Editing a nanobody against a putative pterin-4-alpha-carbinolamine dehydratase

The target, a putative pterin-4-alpha-carbinolamine dehydratase, has the sequence: MTVKLTEQEVSDALSELKGWELRDGKLCTDLEFDNFISAFAFMTRVAMRAEKIDHHPEWSNVYKKVSIALTTHDAGGLSAKDLALAEAIKQELSR

The starting nanobody has the sequence: EVQLVESGGGVVQPGGSLRLSCVASRITVEDTFMAWYRQTPGNQRDWLATIFSETFQLYADSVKGRFTVSRDNAKNTVYLQMNSLRPEDTALYYCRDLLEGYWGQGTLVTVSS

Predicted structure:
């Protein structure tokens, strides 16, 4: 069973995860790219990272905008998988 | 069966340092997220640190700057380097795998003058 993060872990993690916020118990961010191709390329790179860690985002794309929500259903909330994916997303944003 | 075995605990004076080890069996530390917790009598276990990779670790505010989590993947071992120890750091220290939730048996750290 994937371990659910405590309120302390979430609070400490958010202080270090710029651009992320809690919405309805999920770790969320809204991103905008120069154009659709850049948004889609980013999503493709994130998809490869998500598949490697076996943890996938809830997300949507409209033209150059991407909205991402992270949660771990079998933990009933946020887990270390969500934090790992958030870090991977941060790394892909800087490419 | 998965086994996590902590070691390196002991008695140390305030201001001193200790390095804890957590040796894993039948689970690969590189393939999971390893964390350290501690527990004082009558209290729940408090999270201290998690290592996600060589470049990504998170720490509880209470130990930032004093404790460092690291790992040696070749030895399948996770470490907790504890510096500037205080009497309030006296506790039973546990490592834990966060993907399956396995716990070690704990190693006792006593900080006493």

The site combines the target's N-terminal residues with a helical surface where small alanines lie among charged side chains. Binder Phe33 in CDR1 and Phe52 in CDR2 cover target Ala80 and Ala84, while CDR3 hydrogen-bonds to the backbone of target Thr2 and Val3. The nanobody framework meets target Glu9, Asp12 and Glu16. Numbering is sequential along each chain, not by an antibody scheme.

All structures and binding outcomes here are in silico predictions, not measurements. Each mutant is built on the best design so far, called the reference, and compared with it.

With p.Glu100Asp, predicted affinity decreases sharply. Binder Glu100 in CDR3 only grazes target Met1, yet shortening it by one methylene leaves no reliable binding pose. So marginal a contact does not explain the loss, and the starting design remains the reference.

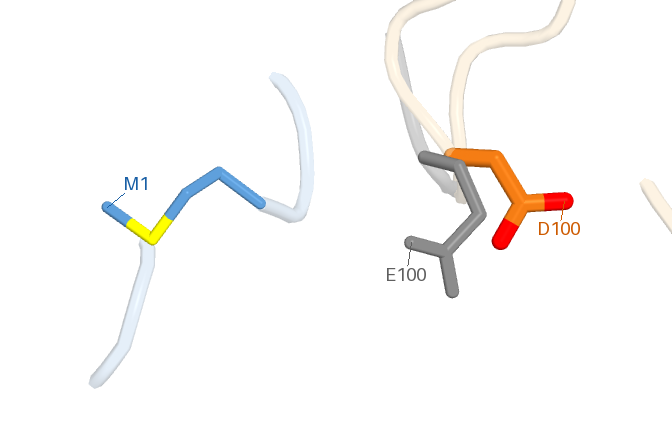
The p.Glu100Asp edit is overlaid on the earlier pose near target Met1, with the old side chain gray, the new one orange and the target blue. These views use one predicted model apiece and draw its polar contacts as dashes; the description keeps to bonds found in a majority of the models.

The mutant p.Phe56Leu/p.Leu99Lys underperforms badly in silico. In the reference, CDR2 Phe56 rests against target Glu87, and CDR3 Leu99 bonds to the backbone of target Thr2 while lying against Lys81. The mutant cannot be placed with confidence. Losing the ring or bringing a positive charge beside target Lys81 could each be responsible.

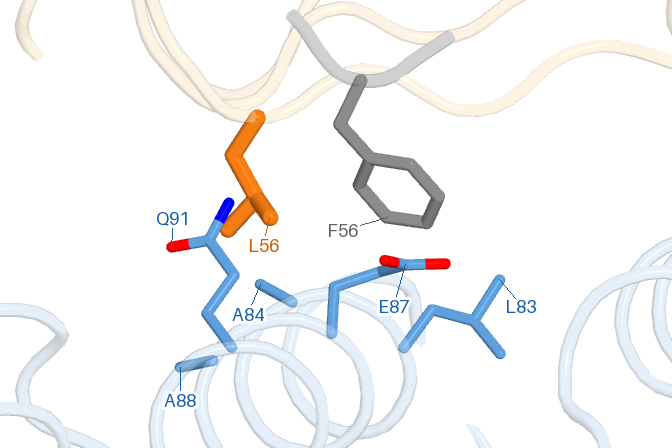
The p.Phe56Leu edit is shown with target Leu83, Ala84, Glu87, Ala88 and Gln91.

Predicted affinity increases with p.Phe33Tyr. Both rings pack against target Ala80, Lys81 and Ala84. The added hydroxyl may suit a patch bordered by a charged residue, but no new hydrogen bond appears to account for the gain. This mutant becomes the reference.

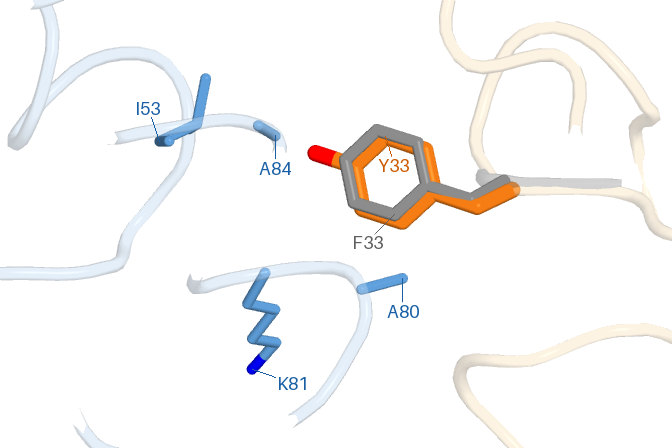
The p.Phe33Tyr edit is shown with target Ile53, Ala80, Lys81 and Ala84.

The edit p.Leu58Phe brings a large decrease in predicted affinity. Binder Leu58 in CDR2 touches target Glu16 and Leu83, whereas the mutant has no dependable pose. The larger, rigid ring may not fit among its present neighbours, and leucine stays.

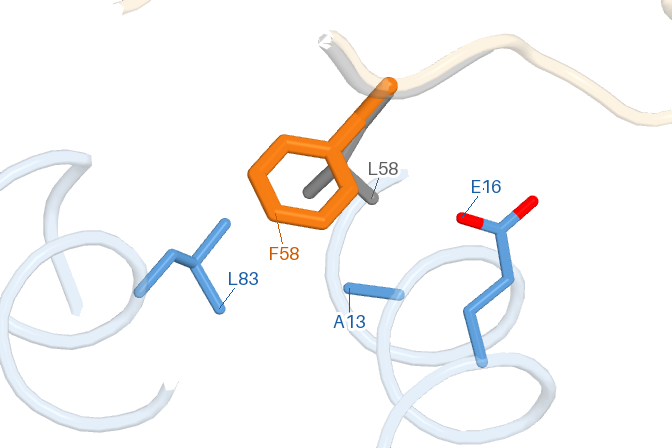
The p.Leu58Phe edit is overlaid on the earlier pose with target Ala13, Glu16 and Leu83.

Made on the Tyr33 reference, p.Glu100Asp outperforms it in silico. Aspartate, like glutamate, only brushes target Met1, but neighbouring binder Leu99 gains another hydrogen bond to target Thr2. The shorter side chain may help CDR3 settle against the N-terminus. The same edit fared badly alongside Phe33, so its effect appears to depend on context. Asp100 is carried forward.

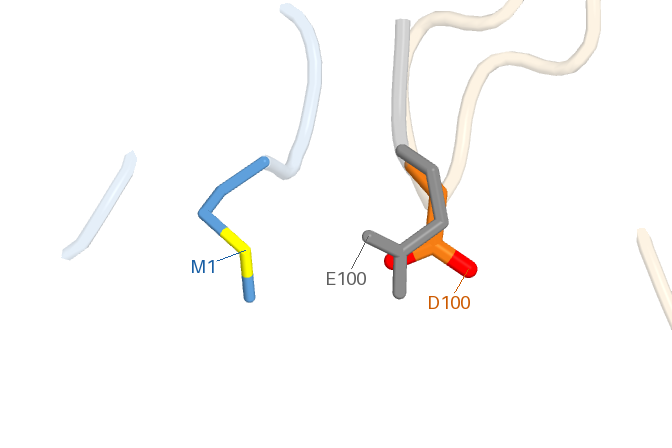
The p.Glu100Asp edit is shown beside target Met1.

For p.Arg96Tyr, predicted affinity decreases steeply. Binder Arg96 in CDR3 lies against target Val3, while the tyrosine scarcely reaches target Ile53 and the nanobody adopts a different pose. A long, flexible side chain probably supports the original arrangement better than a ring, and Arg96 is kept.

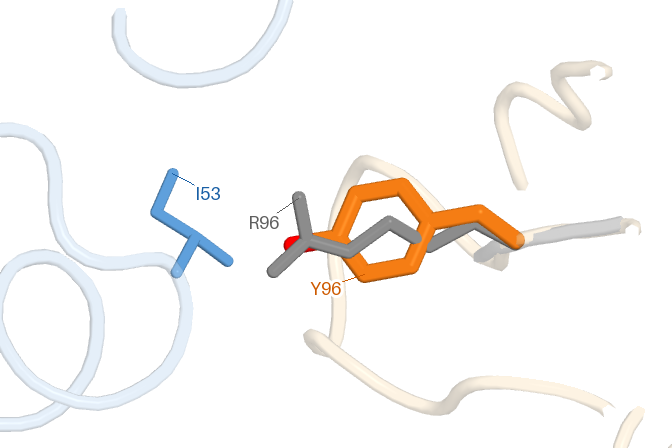
The p.Arg96Tyr edit is shown near target Ile53, with the old binder overlaid on the new pose.

The combination p.Phe56Tyr/p.Leu99Ile underperforms in silico. Binder Tyr56 still meets target Glu87, and Ile99 still meets target Lys81, but both hydrogen bonds to target Thr2 disappear. Binder Leu58 also leaves target Glu16 and Leu83, and binder Asp61 stops packing against target Asp12. The interface seems to loosen in several places, though neither edit can be blamed alone.

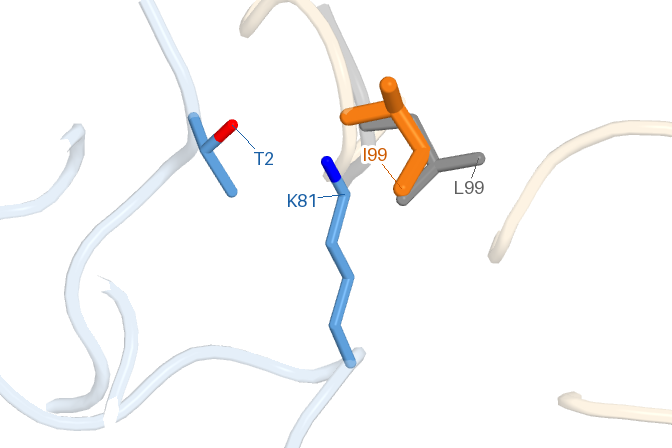
The p.Leu99Ile edit is shown with target Thr2 and Lys81.

Under p.Tyr33Phe/p.Phe52Leu, predicted affinity decreases greatly. In the reference, these two binder rings together cover target Ala80, Lys81, Leu83 and Ala84, and the mutant finds no convincing pose. The first edit undoes an earlier gain and the second reshapes the cover over the same alanines, so both may contribute.

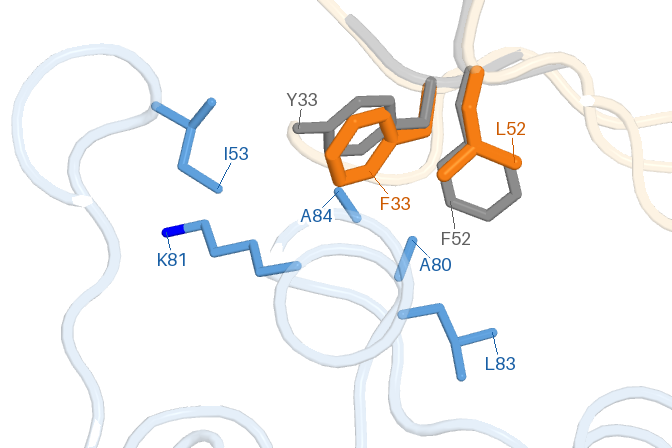
The p.Tyr33Phe/p.Phe52Leu edits are overlaid on the earlier pose with target Ile53, Ala80, Lys81, Leu83 and Ala84.

Tested with Asp100 in place, p.Leu58Phe underperforms by a wide margin in silico. Binder Leu58 now contacts target Ala13 as well as Glu16 and Leu83, and its replacement again leaves the pose uncertain. The CDR3 change has evidently not helped the ring fit.

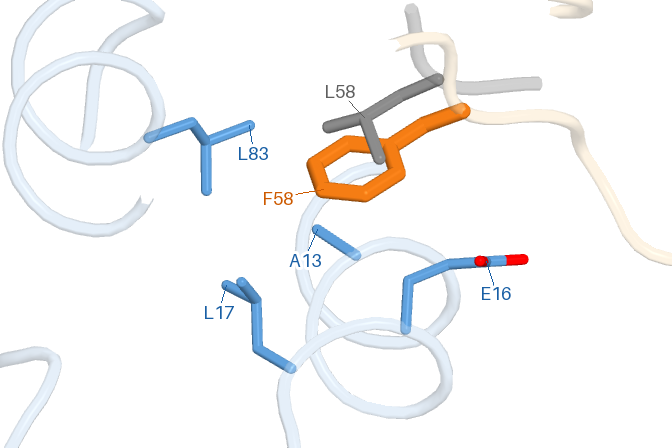
The p.Leu58Phe edit is shown with target Ala13, Glu16, Leu17 and Leu83.

With p.Thr55Ser, predicted affinity is essentially unchanged. Neither side chain at this CDR2 position makes a lasting contact with the target, so removing a methyl group plausibly costs little. The reference keeps Thr55.

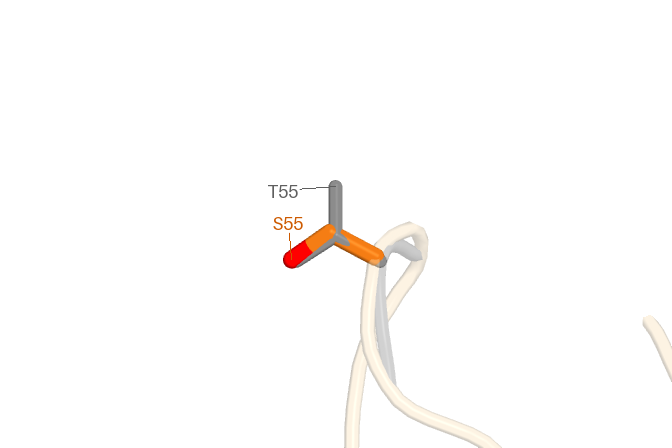
The p.Thr55Ser edit is shown with no target residue close enough to draw.

A large decrease in predicted affinity follows p.Leu58Phe/p.Asp100His. No trustworthy pose remains to replace the packing of binder Leu58 on target Ala13, Glu16 and Leu83, or the light touch of Asp100 on target Met1. Phe58 alone is similarly damaging on this reference, so little can be learned about histidine.

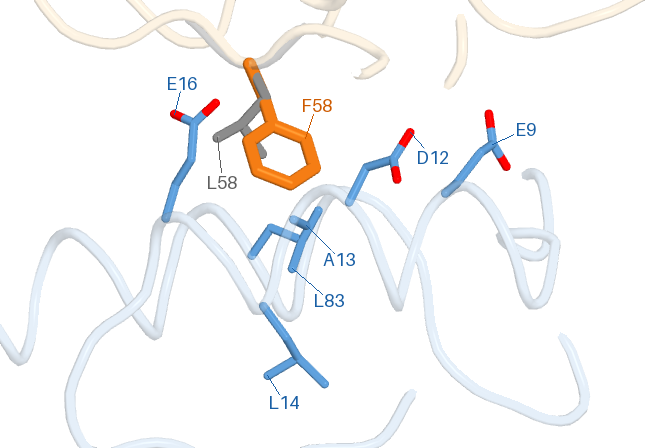
The p.Leu58Phe edit is overlaid on the earlier pose with target Glu9, Asp12, Ala13, Leu14, Glu16 and Leu83.

The mutant p.Phe56Arg strongly underperforms in silico. Binder Phe56 lies against target Glu87, and arginine could in principle form a salt bridge there, but the mutant has no well-defined pose. The ring's packing may matter more than an opposite charge, and Phe56 stays.

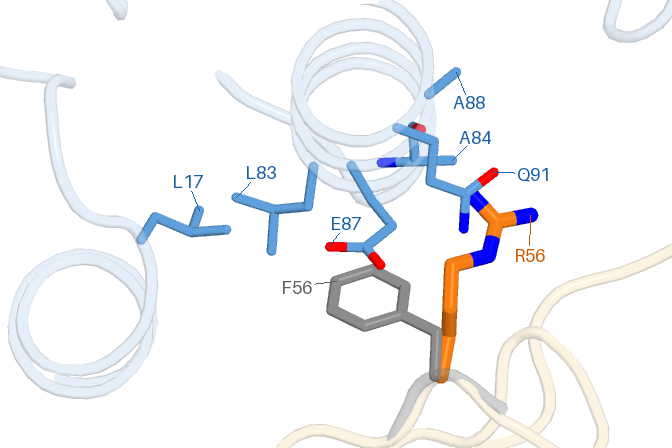
The p.Phe56Arg edit is overlaid on the earlier pose with target Leu17, Leu83, Ala84, Glu87, Ala88 and Gln91.

With p.Phe52Ile/p.Leu58Phe, predicted affinity increases. Binder Ile52 keeps the contacts with target Ala80, Leu83 and Ala84, while Phe58 spreads across target Glu9, Asp12, Ala13 and Leu83. Elsewhere in CDR2, Ser53 and Thr55 gain hydrogen bonds to target Glu87, and Phe56 reaches target Glu16. Binder Asp61 loses its hydrogen bond and packing with target Asp12.

Since Phe58 fares badly whenever Phe52 is present, the smaller isoleucine may let CDR2 shift to accommodate it. Ile52 is not tested alone, so the credit belongs to the pair, which enters the reference.

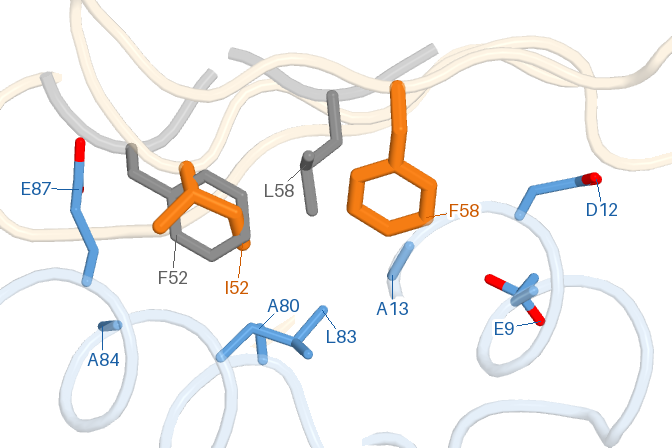
The p.Phe52Ile/p.Leu58Phe edits are shown with target Glu9, Asp12, Ala13, Ala80, Leu83, Ala84 and Glu87.

Predicted affinity decreases markedly with p.Gly101Leu. Binder Gly101 in CDR3 lies just within reach of target Met1 and Val3. Leucine packs against Met1, but binder Leu99 loses both hydrogen bonds to target Thr2. The added bulk, or the loss of glycine's flexibility, probably disturbs the backbone pairing, and glycine is retained.

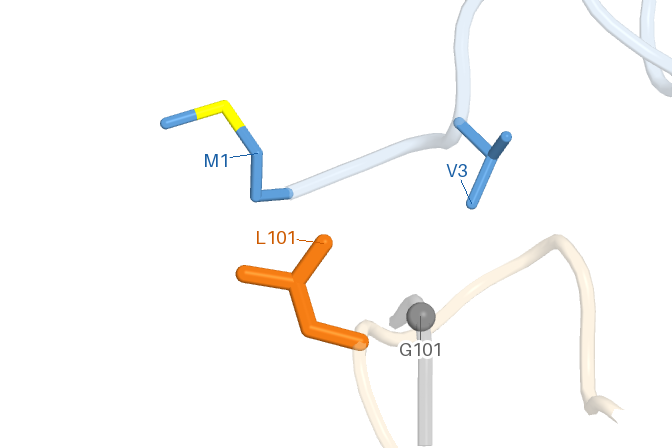
The p.Gly101Leu edit is shown with target Met1 and Val3.

The pair p.Arg96Lys/p.Asp100Phe underperforms in silico. Binder Lys96 preserves the contact with target Val3. However, Asp100 in the current reference forms a backbone hydrogen bond with target Met1, which Phe100 merely skims, and binder Leu99 loses one bond to target Thr2. Weaker pairing with the N-terminus is a likely cause, although the two edits are not separated.

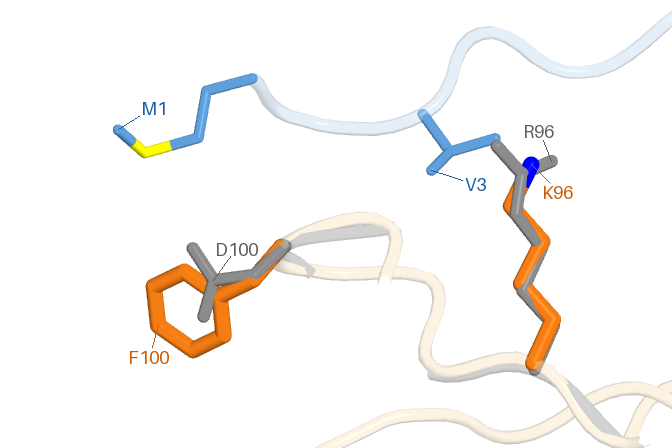
The p.Arg96Lys/p.Asp100Phe edits are shown with target Met1 and Val3.

For p.Ser53Lys/p.Thr55Asn, the decrease in predicted affinity is large. Both binder residues hydrogen-bond to target Glu87 in the reference, and the mutant yields no credible pose. Lysine and asparagine can also donate hydrogen bonds, but short hydroxyl side chains may better match the spacing to this carboxylate.

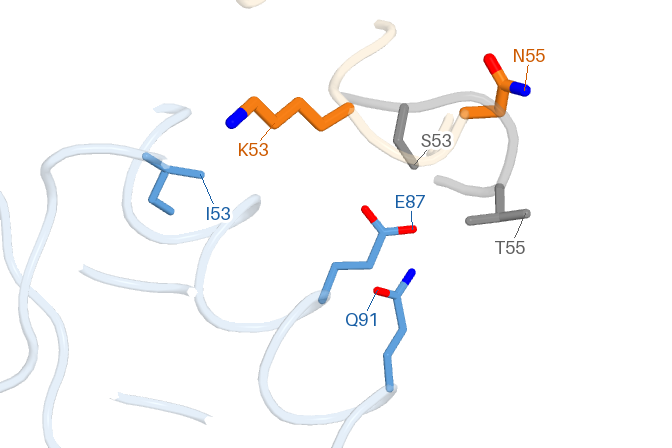
The p.Ser53Lys/p.Thr55Asn edits are overlaid on the earlier pose with target Ile53, Glu87 and Gln91.

The double reversion p.Tyr33Phe/p.Phe58Leu underperforms in silico. Binder Phe33 retains the tyrosine's contacts, while Leu58 keeps target Glu9, Asp12 and Ala13 but misses Leu83. Binder Leu98 leaves target Ala80, and framework Trp47 moves from target Asp12 to Gln8. New hydrogen bonds from binder Trp47 and Thr50 to target Glu9 apparently do not compensate, nor does relief of the Asp61 clash of charge with target Asp12. Either reversion may contribute.

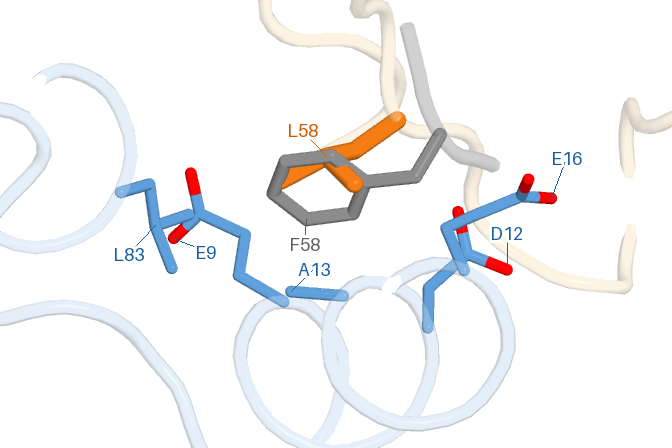
The p.Phe58Leu edit is shown with target Glu9, Asp12, Ala13, Glu16 and Leu83.

With p.Phe58Gly/p.Leu99Val, predicted affinity decreases. Binder Gly58 makes none of the ring's contacts with target Glu9, Asp12, Ala13 and Leu83. Val99 preserves the bonds to target Thr2 and the contact with Lys81, though binder Asp100 loses its bond to target Met1. The missing ring is a plausible cause, but valine may share the cost.

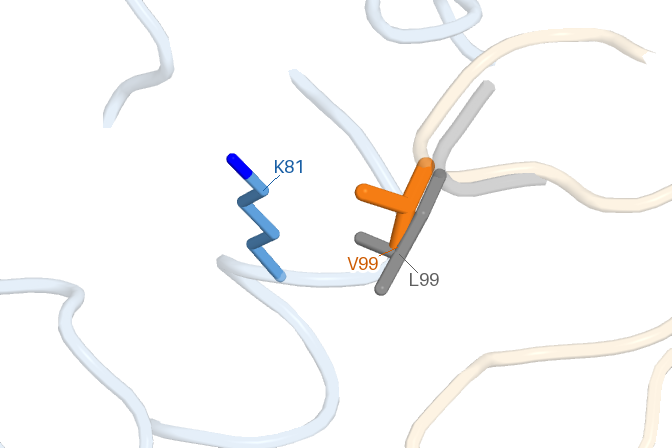
The p.Leu99Val edit is shown beside target Lys81.

The best design overall is p.Phe33Tyr/p.Phe52Ile/p.Leu58Phe/p.Glu100Asp, which has a confidently modelled interface and far outperforms the starting nanobody in silico. Its sequence is: EVQLVESGGGVVQPGGSLRLSCVASRITVEDTYMAWYRQTPGNQRDWLATIISETFQFYADSVKGRFTVSRDNAKNTVYLQMNSLRPEDTALYYCRDLLDGYWGQGTLVTVSS

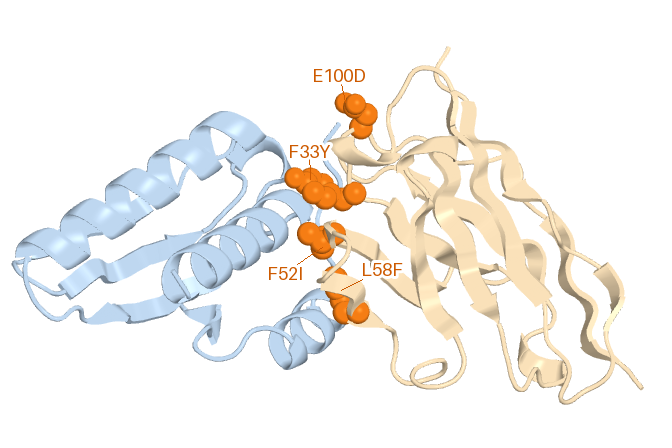
The final complex is shown with the target pale blue, the binder pale orange and the side chains that differ from the start as orange spheres.

Against this target, the predictions favor nonpolar cover over Ala80, Leu83 and Ala84, supplied by binder Tyr33 and Ile52. They favor rings at binder position 56, against target Glu16, Leu17, Leu83 and Glu87, and at position 58, across target Glu9, Asp12 and Ala13, the latter only in company with Ile52. Short hydroxyl side chains at binder positions 53 and 55 suit target Glu87. Framework Trp47 and Lys64 remain untested, the first packing on target Glu9 and Asp12 and the second forming a salt bridge with target Glu16.

At the target's N-terminus, the predictions favor backbone pairing by binder Leu98, Leu99 and Asp100, flanked by a long side chain at position 96 and glycine at 101. They disfavor a ring at 96, bulk at 101, arginine at 56, and phenylalanine at both 52 and 58. An added contact is a poor trade if it disturbs that backbone pairing.